Editing a nanobody against a Leptospiraceae anti-sigma factor antagonist

The target is an anti-sigma factor antagonist from a Leptospiraceae bacterium: MNISHTDRGTLTIIKLTGKFDIEQTEHFEASFAEIIARRPEIISLDMNELNFIDSSGMGALIKALNTVKNAGAEMILFGLKPMIMNVFKLAKLDSFFKVMTAEDFERKYGDDSD

The starting nanobody, numbered sequentially along its chain: QVQLVESGGGSVQAGGSLRLSCAASGNTDSIQLLGWFRQAPGKEREGVAALLVRFDFTYYADSVKGRFTVSLDNAKNTVYLQMNSLKPEDTALYYCAASEEISRGMTIRPEDFDYWGQGTQVTVSA

This is the structural model for those sequences.
Amino acid sequence: MNISHTDRGTLTIIKLTGKFDIEQTEHFEASFAEIIARRPEIISLDMNELNFIDSSGMGALIKALNTVKNAGAEMILFGLKPMIMNVFKLAKLDSFFKVMTAEDFERKYGDDSD
Amino acid sequence: QVQLVESGGGSVQAGGSLRLSCAASGNTDSIQLLGWFRQAPGKEREGVAALLVRFDFTYYADSVKGRFTVSLDNAKNTVYLQMNSLKPEDTALYYCAASEEISRGMTIRPEDFDYWGQGTQVTVSA
Repeated sequence: MNISHTDRGTLTIIKLTGKFDIEQTEHFEASFAEIIARRPEIISLDMNELNFIDSSGMGALIKALNTVKNAGAEMILFGLKPMIMNVFKLAKLDSFFKVMTAEDFERKYGDDSD
Repeated sequence: QVQLVESGGGSVQAGGSLRLSCAASGNTDSIQLLGWFRQAPGKEREGVAALLVRFDFTYYADSVKGRFTVSLDNAKNTVYLQMNSLKPEDTALYYCAASEEISRGMTIRPEDFDYWGQGTQVTVSA
């Protein structure tokens, strides 16, 4: 899995590309810890290019949400492919996370100043 | 159709420990969220801790972090609350709760829970 991030003021966007499984959890957690230490107000996960997630990946996201809440910040997931959303629904996590479409995310947090 | 029975309450001096138990019976396979709540006299019921059963992940109210620990024994359908370093302000009636749904975010709110026990009293003296 490839992990990158971009800052838009107090909003950080973390892009997840590929497969989020047990072998990727340490890399995600390390990258996430560096980002949260910079005290963003909103951390968002761009999942448009995420093709796979298992229970280990979902567990890492739950842990990340806990860290974000403890820091007084907000976490948003966006751009989930239908297959990924179905994995979340089967795990009963579809309402646990704040989830948006890519369109709604860009409308609300886009920087084209409309 | 879930029944919850708490036990293990009692009196202890400040700095002491207690372990509460909550035995679940009935349709327990549908439970997704387990919680502990407490209500002191004259106060509203407040969330103490919750467990996401499927992920074995526990989260806590700020007032109890580092002192309280939740665990689950799946074989006995029993959730425990280990309470260490107890303070007089921990004195309350403690409730076990369960839900077939997961709460929004990591909240511990009474309205998110469908099933409740009768409560067990914890008294912490100075």

All structures and changes in binding given here are computed, not measured.

Design 1. The binder's L52, in CDR2, rests against the target's I62 and F96. How does L52M change predicted affinity?

Result: It probably lowers it greatly. No reliable complex emerges, so the start remains the working design. Flexible methionine may fit this hydrophobic spot less well than leucine.

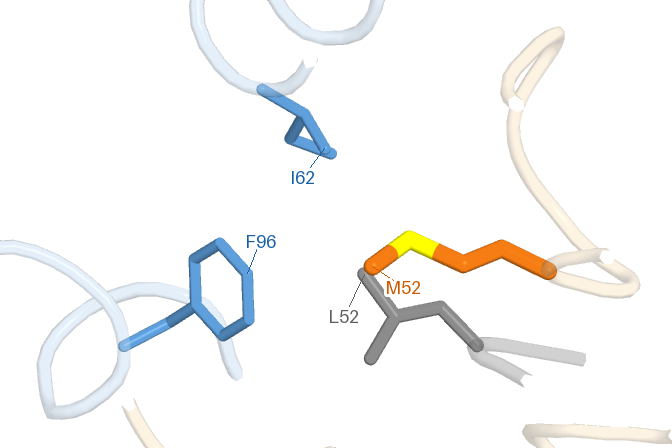
L52M beside target I62 and F96, with the old side chain gray, the new one orange and target residues blue. These views use one predicted model apiece and draw its polar contacts as dashes; only those that persist from model to model count as bonds in the text.

Design 2. What does L52V, at the same contact with target I62 and F96, do to the modelled strength of the complex?

Result: It weakens it greatly, again leaving no dependable pose. Valine is shorter and branches sooner. Both replacements are hydrophobic, so leucine's shape seems to matter.

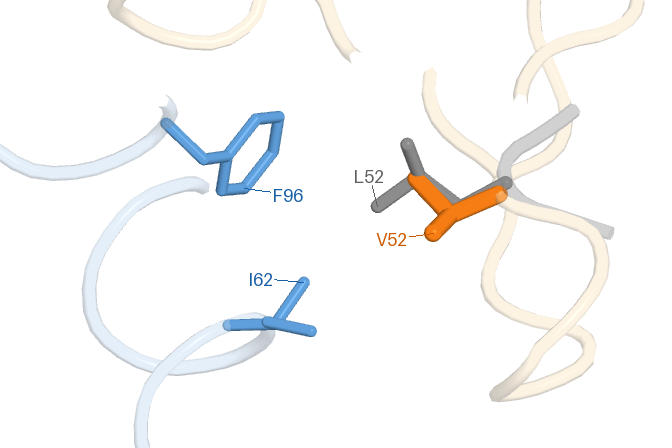
L52V with target I62 and F96.

Design 3. The binder's Q32, in CDR1, touches target K92, while I102, in CDR3, touches K92 and F96. Does Q32D+I102M tend to improve or spoil predicted binding?

Result: It tends to improve it greatly, and this becomes the working design. D32 forms a salt bridge with K92, and M102 lies against that lysine but lacks the F96 contact. The binder's E100 gains a backbone hydrogen bond to K92, while its R54 comes close to the lysine's like charge. Charge pairing plausibly helps, though the two edits cannot be separated here.

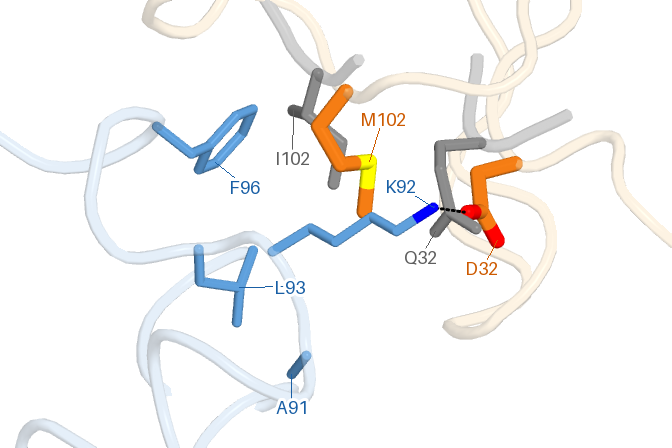
Q32D+I102M with target A91, K92, L93 and F96.

Design 4. The binder's M106, in CDR3, touches target I62, L65, N66, K69 and F96, with a backbone hydrogen bond to K69. Is the M106L variant predicted to bind more strongly?

Result: Yes, it appears to, and the edit joins the working design. L106 keeps the hydrogen bond and the packing with L65, N66 and F96. With fewer neighbours, the gain may come from a less flexible side chain settling more easily against the helix.

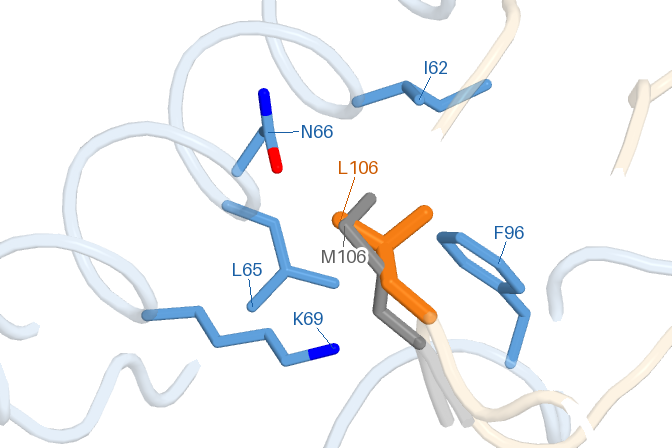
M106L with target I62, L65, N66, K69 and F96.

Design 5. The binder's F55, in CDR2, contacts target I62 and L93, and S103, in CDR3, only grazes F96. Is F55H+S103P expected to enhance or reduce affinity?

Result: It is expected to enhance it, and both edits are kept. H55 retains both contacts, adds A91 and hydrogen-bonds to that residue's backbone, while P103 sits against F96. Elsewhere, the binder's L52 loses I62, R54 loses a hydrogen bond to target L90's backbone, and E100 loses its bond to K92. Histidine's polar ring, a loop stiffened by proline, or both may outweigh these losses.

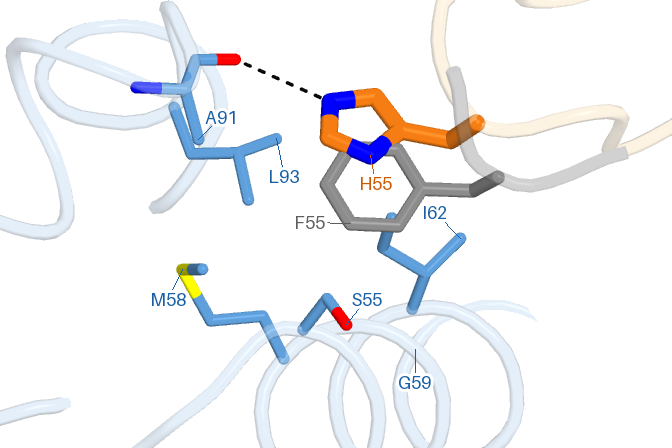
F55H with nearby target residues, including I62, A91 and L93.

Design 6. The binder's F57, in CDR2, covers target I62, K63 and N66. How does F57S look for predicted binding?

Result: Poor; binding deteriorates and the edit is dropped. Serine only brushes I62, and probably leaves bare the helix surface that the ring covered.

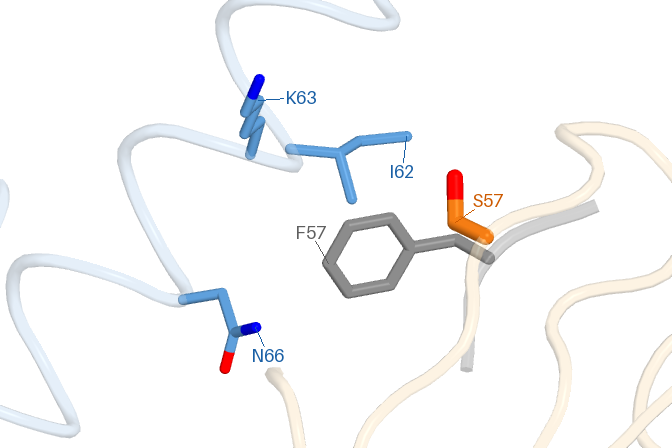
F57S with target I62, K63 and N66.

Design 7. The binder's G105, in CDR3, makes a backbone-to-backbone hydrogen bond with target F96. How does G105K change predicted affinity?

Result: It probably lowers it greatly. K105 loses the bond and hardly reaches F96. This close approach may need glycine's small size or backbone freedom.

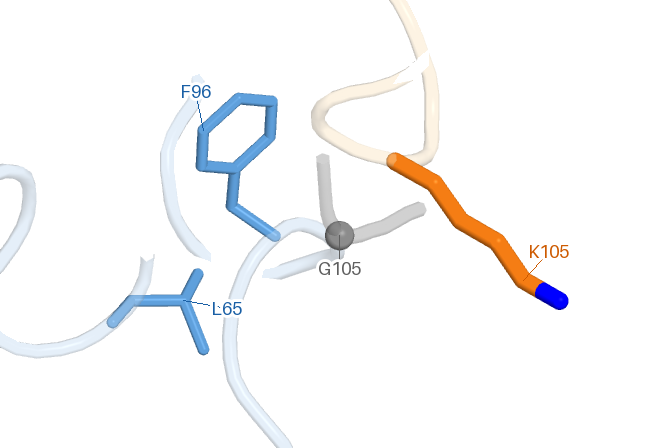
G105K with target L65 and F96.

Design 8. In the working design, M102 touches target K92 and F96. What does the reversion M102I do to the modelled complex?

Result: It weakens it, so methionine stays. I102 touches the same residues, but the binder's P103 loses F96. Meanwhile its D32 regains packing with K92, L52 with I62, and R54 its bond to L90's backbone. The contacts give no clear explanation, but this single edit suggests methionine contributed to the gain in design 3.

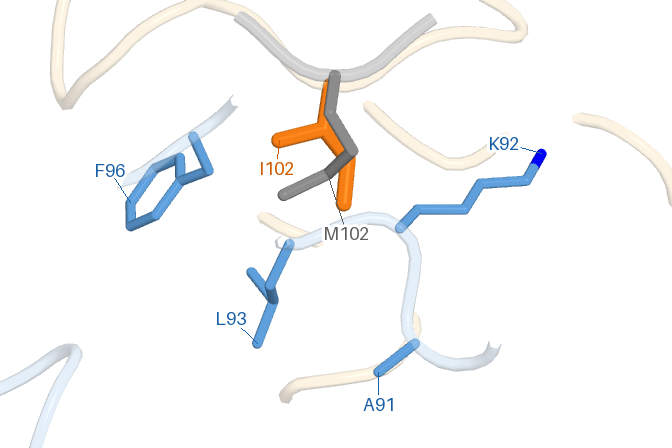
M102I with target A91, K92, L93 and F96.

Design 9. The binder's M102 meets target K92 and F96, and P103 also meets F96. Does M102Y+P103Y tend to improve or spoil predicted binding?

Result: It tends to spoil it badly, and no trustworthy pose is found. Two large rings may crowd this site, though either edit could be responsible.

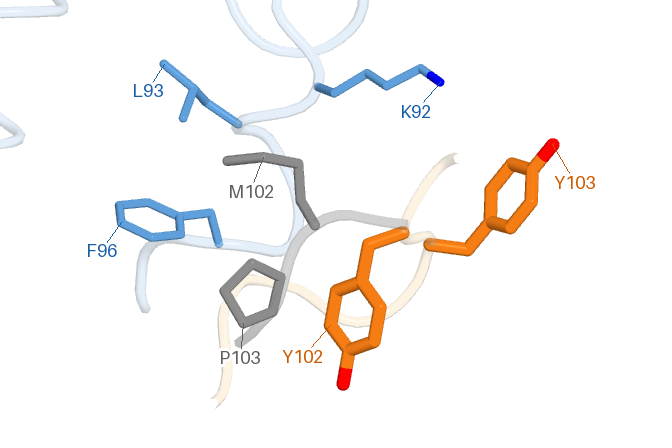
M102Y+P103Y laid onto the working design's pose, with target K92, L93 and F96.

Design 10. The binder's Y59, in CDR2, has only slight contact with target N66. Is the Y59E variant predicted to bind more strongly?

Result: No, it appears to bind more weakly, although E59 forms a salt bridge with target K69. That pairing may not repay the cost of pulling water off the charges, or the lost ring may have supported the binder's loop.

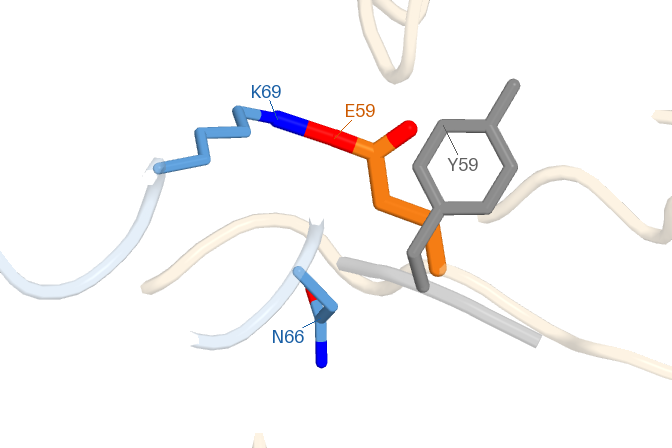
Y59E with target N66 and K69.

Design 11. The binder's G105 bonds to target F96 through its backbone. Is G105P expected to enhance or reduce affinity?

Result: It is expected to reduce it sharply, with no credible complex. Proline restricts the backbone and has no amide hydrogen to donate, so it probably cannot reproduce glycine's geometry.

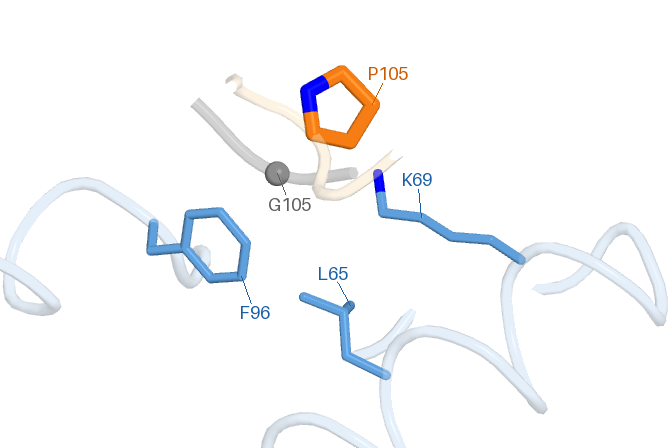
G105P with target L65, K69 and F96.

Design 12. How does G105R, at that same backbone contact with target F96, look for predicted binding?

Result: Very poor; binding falls steeply even though R105 keeps the hydrogen bond. Losing that bond therefore cannot explain every result here. A side chain may itself crowd or strain the loop.

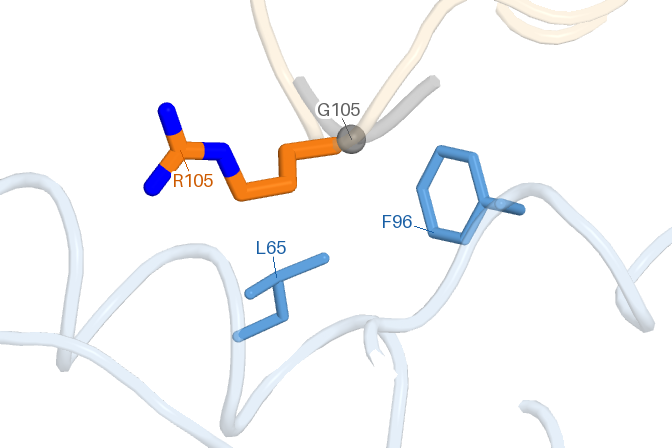
G105R with target L65 and F96.

Design 13. The binder's Y59 skims target N66, and L106 now contacts L65, N66, K69 and F96. How does Y59F+L106V change predicted affinity?

Result: It probably leaves it about unchanged, and the working design stands. Both new residues keep the old contacts. The tyrosine hydroxyl seems dispensable and valine adequate, unless the two effects cancel.

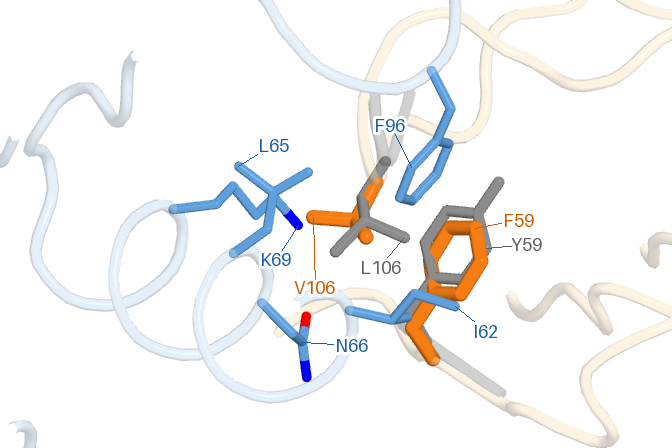
Y59F+L106V with target I62, L65, N66, K69 and F96.

Design 14. The binder's H55 touches target I62, A91 and L93 and bonds to A91's backbone, while L106 touches L65, N66, K69 and F96. What does H55F+L106Y do to the modelled complex?

Result: It weakens it greatly. F55 loses A91 and its hydrogen bond. Y106 keeps leucine's contacts and bonds to target I62's backbone, and the binder's R54 regains its bond to L90. Losing histidine, adding bulk at 106, or both may outweigh these additions.

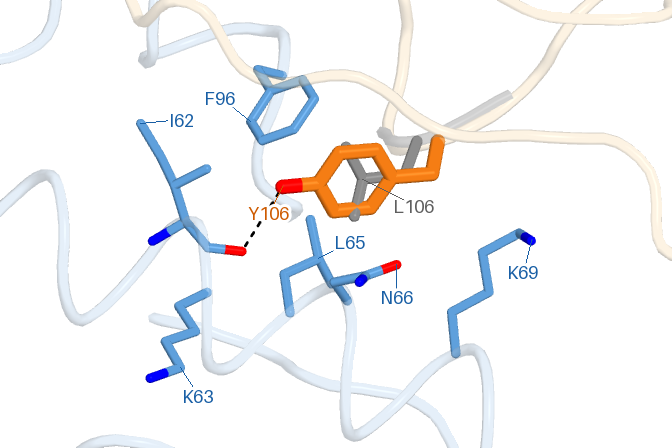
L106Y with target residues including I62, L65, N66, K69 and F96.

Design 15. The binder's M102 lies against target K92 and F96, with P103 also on F96. Does M102Y+P103S tend to improve or spoil predicted binding?

Result: It tends to spoil it severely, giving no reliable pose. Earlier designs accommodate S103, and design 9 also carries Y102, so tyrosine is the likelier cause, though it is never tested alone.

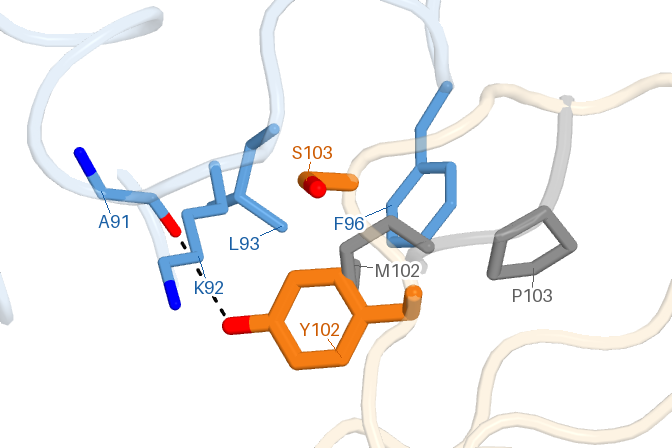
M102Y+P103S with target A91, K92, L93 and F96.

Design 16. The binder's R54, in CDR2, touches target A91 and K92 despite sharing the lysine's charge, and L106 touches L65, N66, K69 and F96. Is the R54K+L106W variant predicted to bind more strongly?

Result: No, it appears far weaker, with no convincing placement. Tryptophan may be too large here, and lysine keeps the like charge while giving up arginine's flat end. Their shares are unknown.

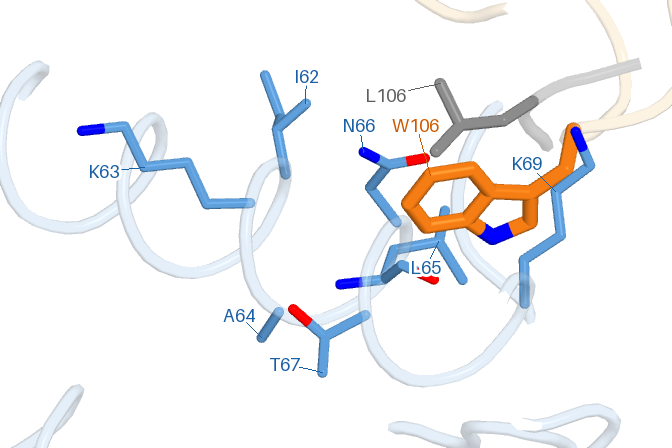
L106W laid onto the working design's pose, with target residues including I62, L65, N66 and K69.

Design 17. The binder's D32 forms a salt bridge with target K92. Is D32K expected to enhance or reduce affinity?

Result: It is expected to reduce it greatly, and the pose becomes uncertain. Reversing the charge probably turns attraction into repulsion, which supports a role for the salt bridge.

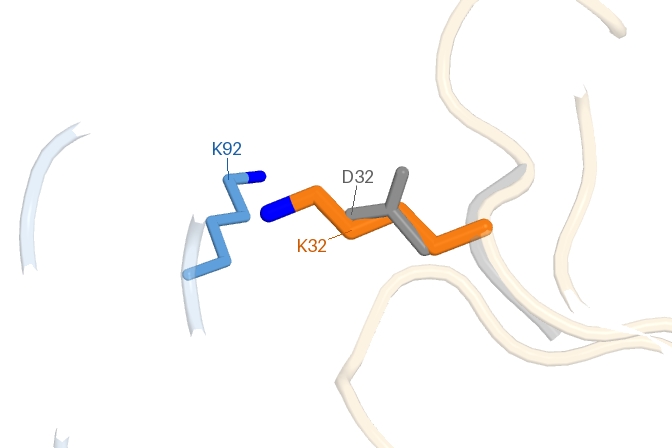
D32K laid onto the working design's pose, with target K92.

Design 18. The binder's H55 meets target I62, A91 and L93, with a bond to A91's backbone, and L106 meets L65, N66, K69 and F96. How does H55S+L106Q look for predicted binding?

Result: Very poor; no dependable complex forms. Serine removes a ring and glutamine puts a polar group on a largely hydrophobic patch, so either could undermine the packing.

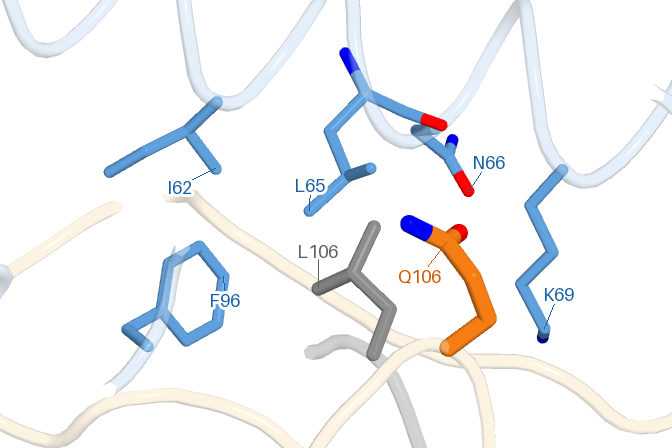
L106Q laid onto the working design's pose, with target I62, L65, N66, K69 and F96.

Design 19. The binder's G105 bonds to target F96's backbone, and L106 rests on L65, N66, K69 and F96. How does G105L+L106P change predicted affinity?

Result: It probably lowers it greatly, leaving no reliable pose. The earlier glycine replacements suggest G105L could suffice, but proline may also distort the loop.

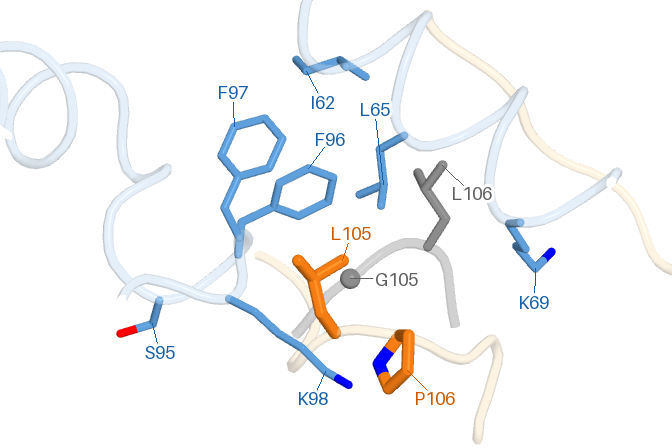
G105L+L106P laid onto the working design's pose, with target residues including L65, K69 and F96.

The best overall is design 5, carrying Q32D+F55H+I102M+S103P+M106L, with a confidently modelled interface and far better predicted binding than the start: QVQLVESGGGSVQAGGSLRLSCAASGNTDSIDLLGWFRQAPGKEREGVAALLVRHDFTYYADSVKGRFTVSLDNAKNTVYLQMNSLKPEDTALYYCAASEEMPRGLTIRPEDFDYWGQGTQVTVSA

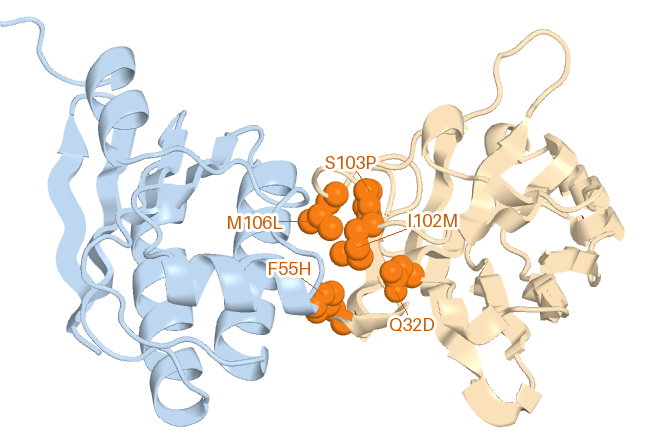
The final complex, with the target pale blue, the binder pale orange and side chains that differ from the start as orange spheres.

The predictions favor a binder that covers the target's helix from I62 to N70 and the stretch from A91 to F96. Against target F96 they favor leucine at binder position 52, methionine at 102, glycine at 105 and a compact hydrophobic residue at 106, preferably leucine and possibly valine. They favor an acidic residue at binder position 32 facing target K92, and phenylalanine at 57 over target I62, K63 and N66. The binder's H55, bonding to target A91's backbone, and P103, on F96, are favored as a pair. Its framework K65 also hydrogen-bonds to target N70, but is untested.

The predictions argue against any side chain at binder position 105, a positive charge at 32, glutamate at 59, serine at 57, and methionine or valine at 52. Large rings at 102 or 106, and glutamine or proline at 106, also look unfavorable, though these appear only in paired edits. A new salt bridge or hydrogen bond does not by itself ensure better predicted binding.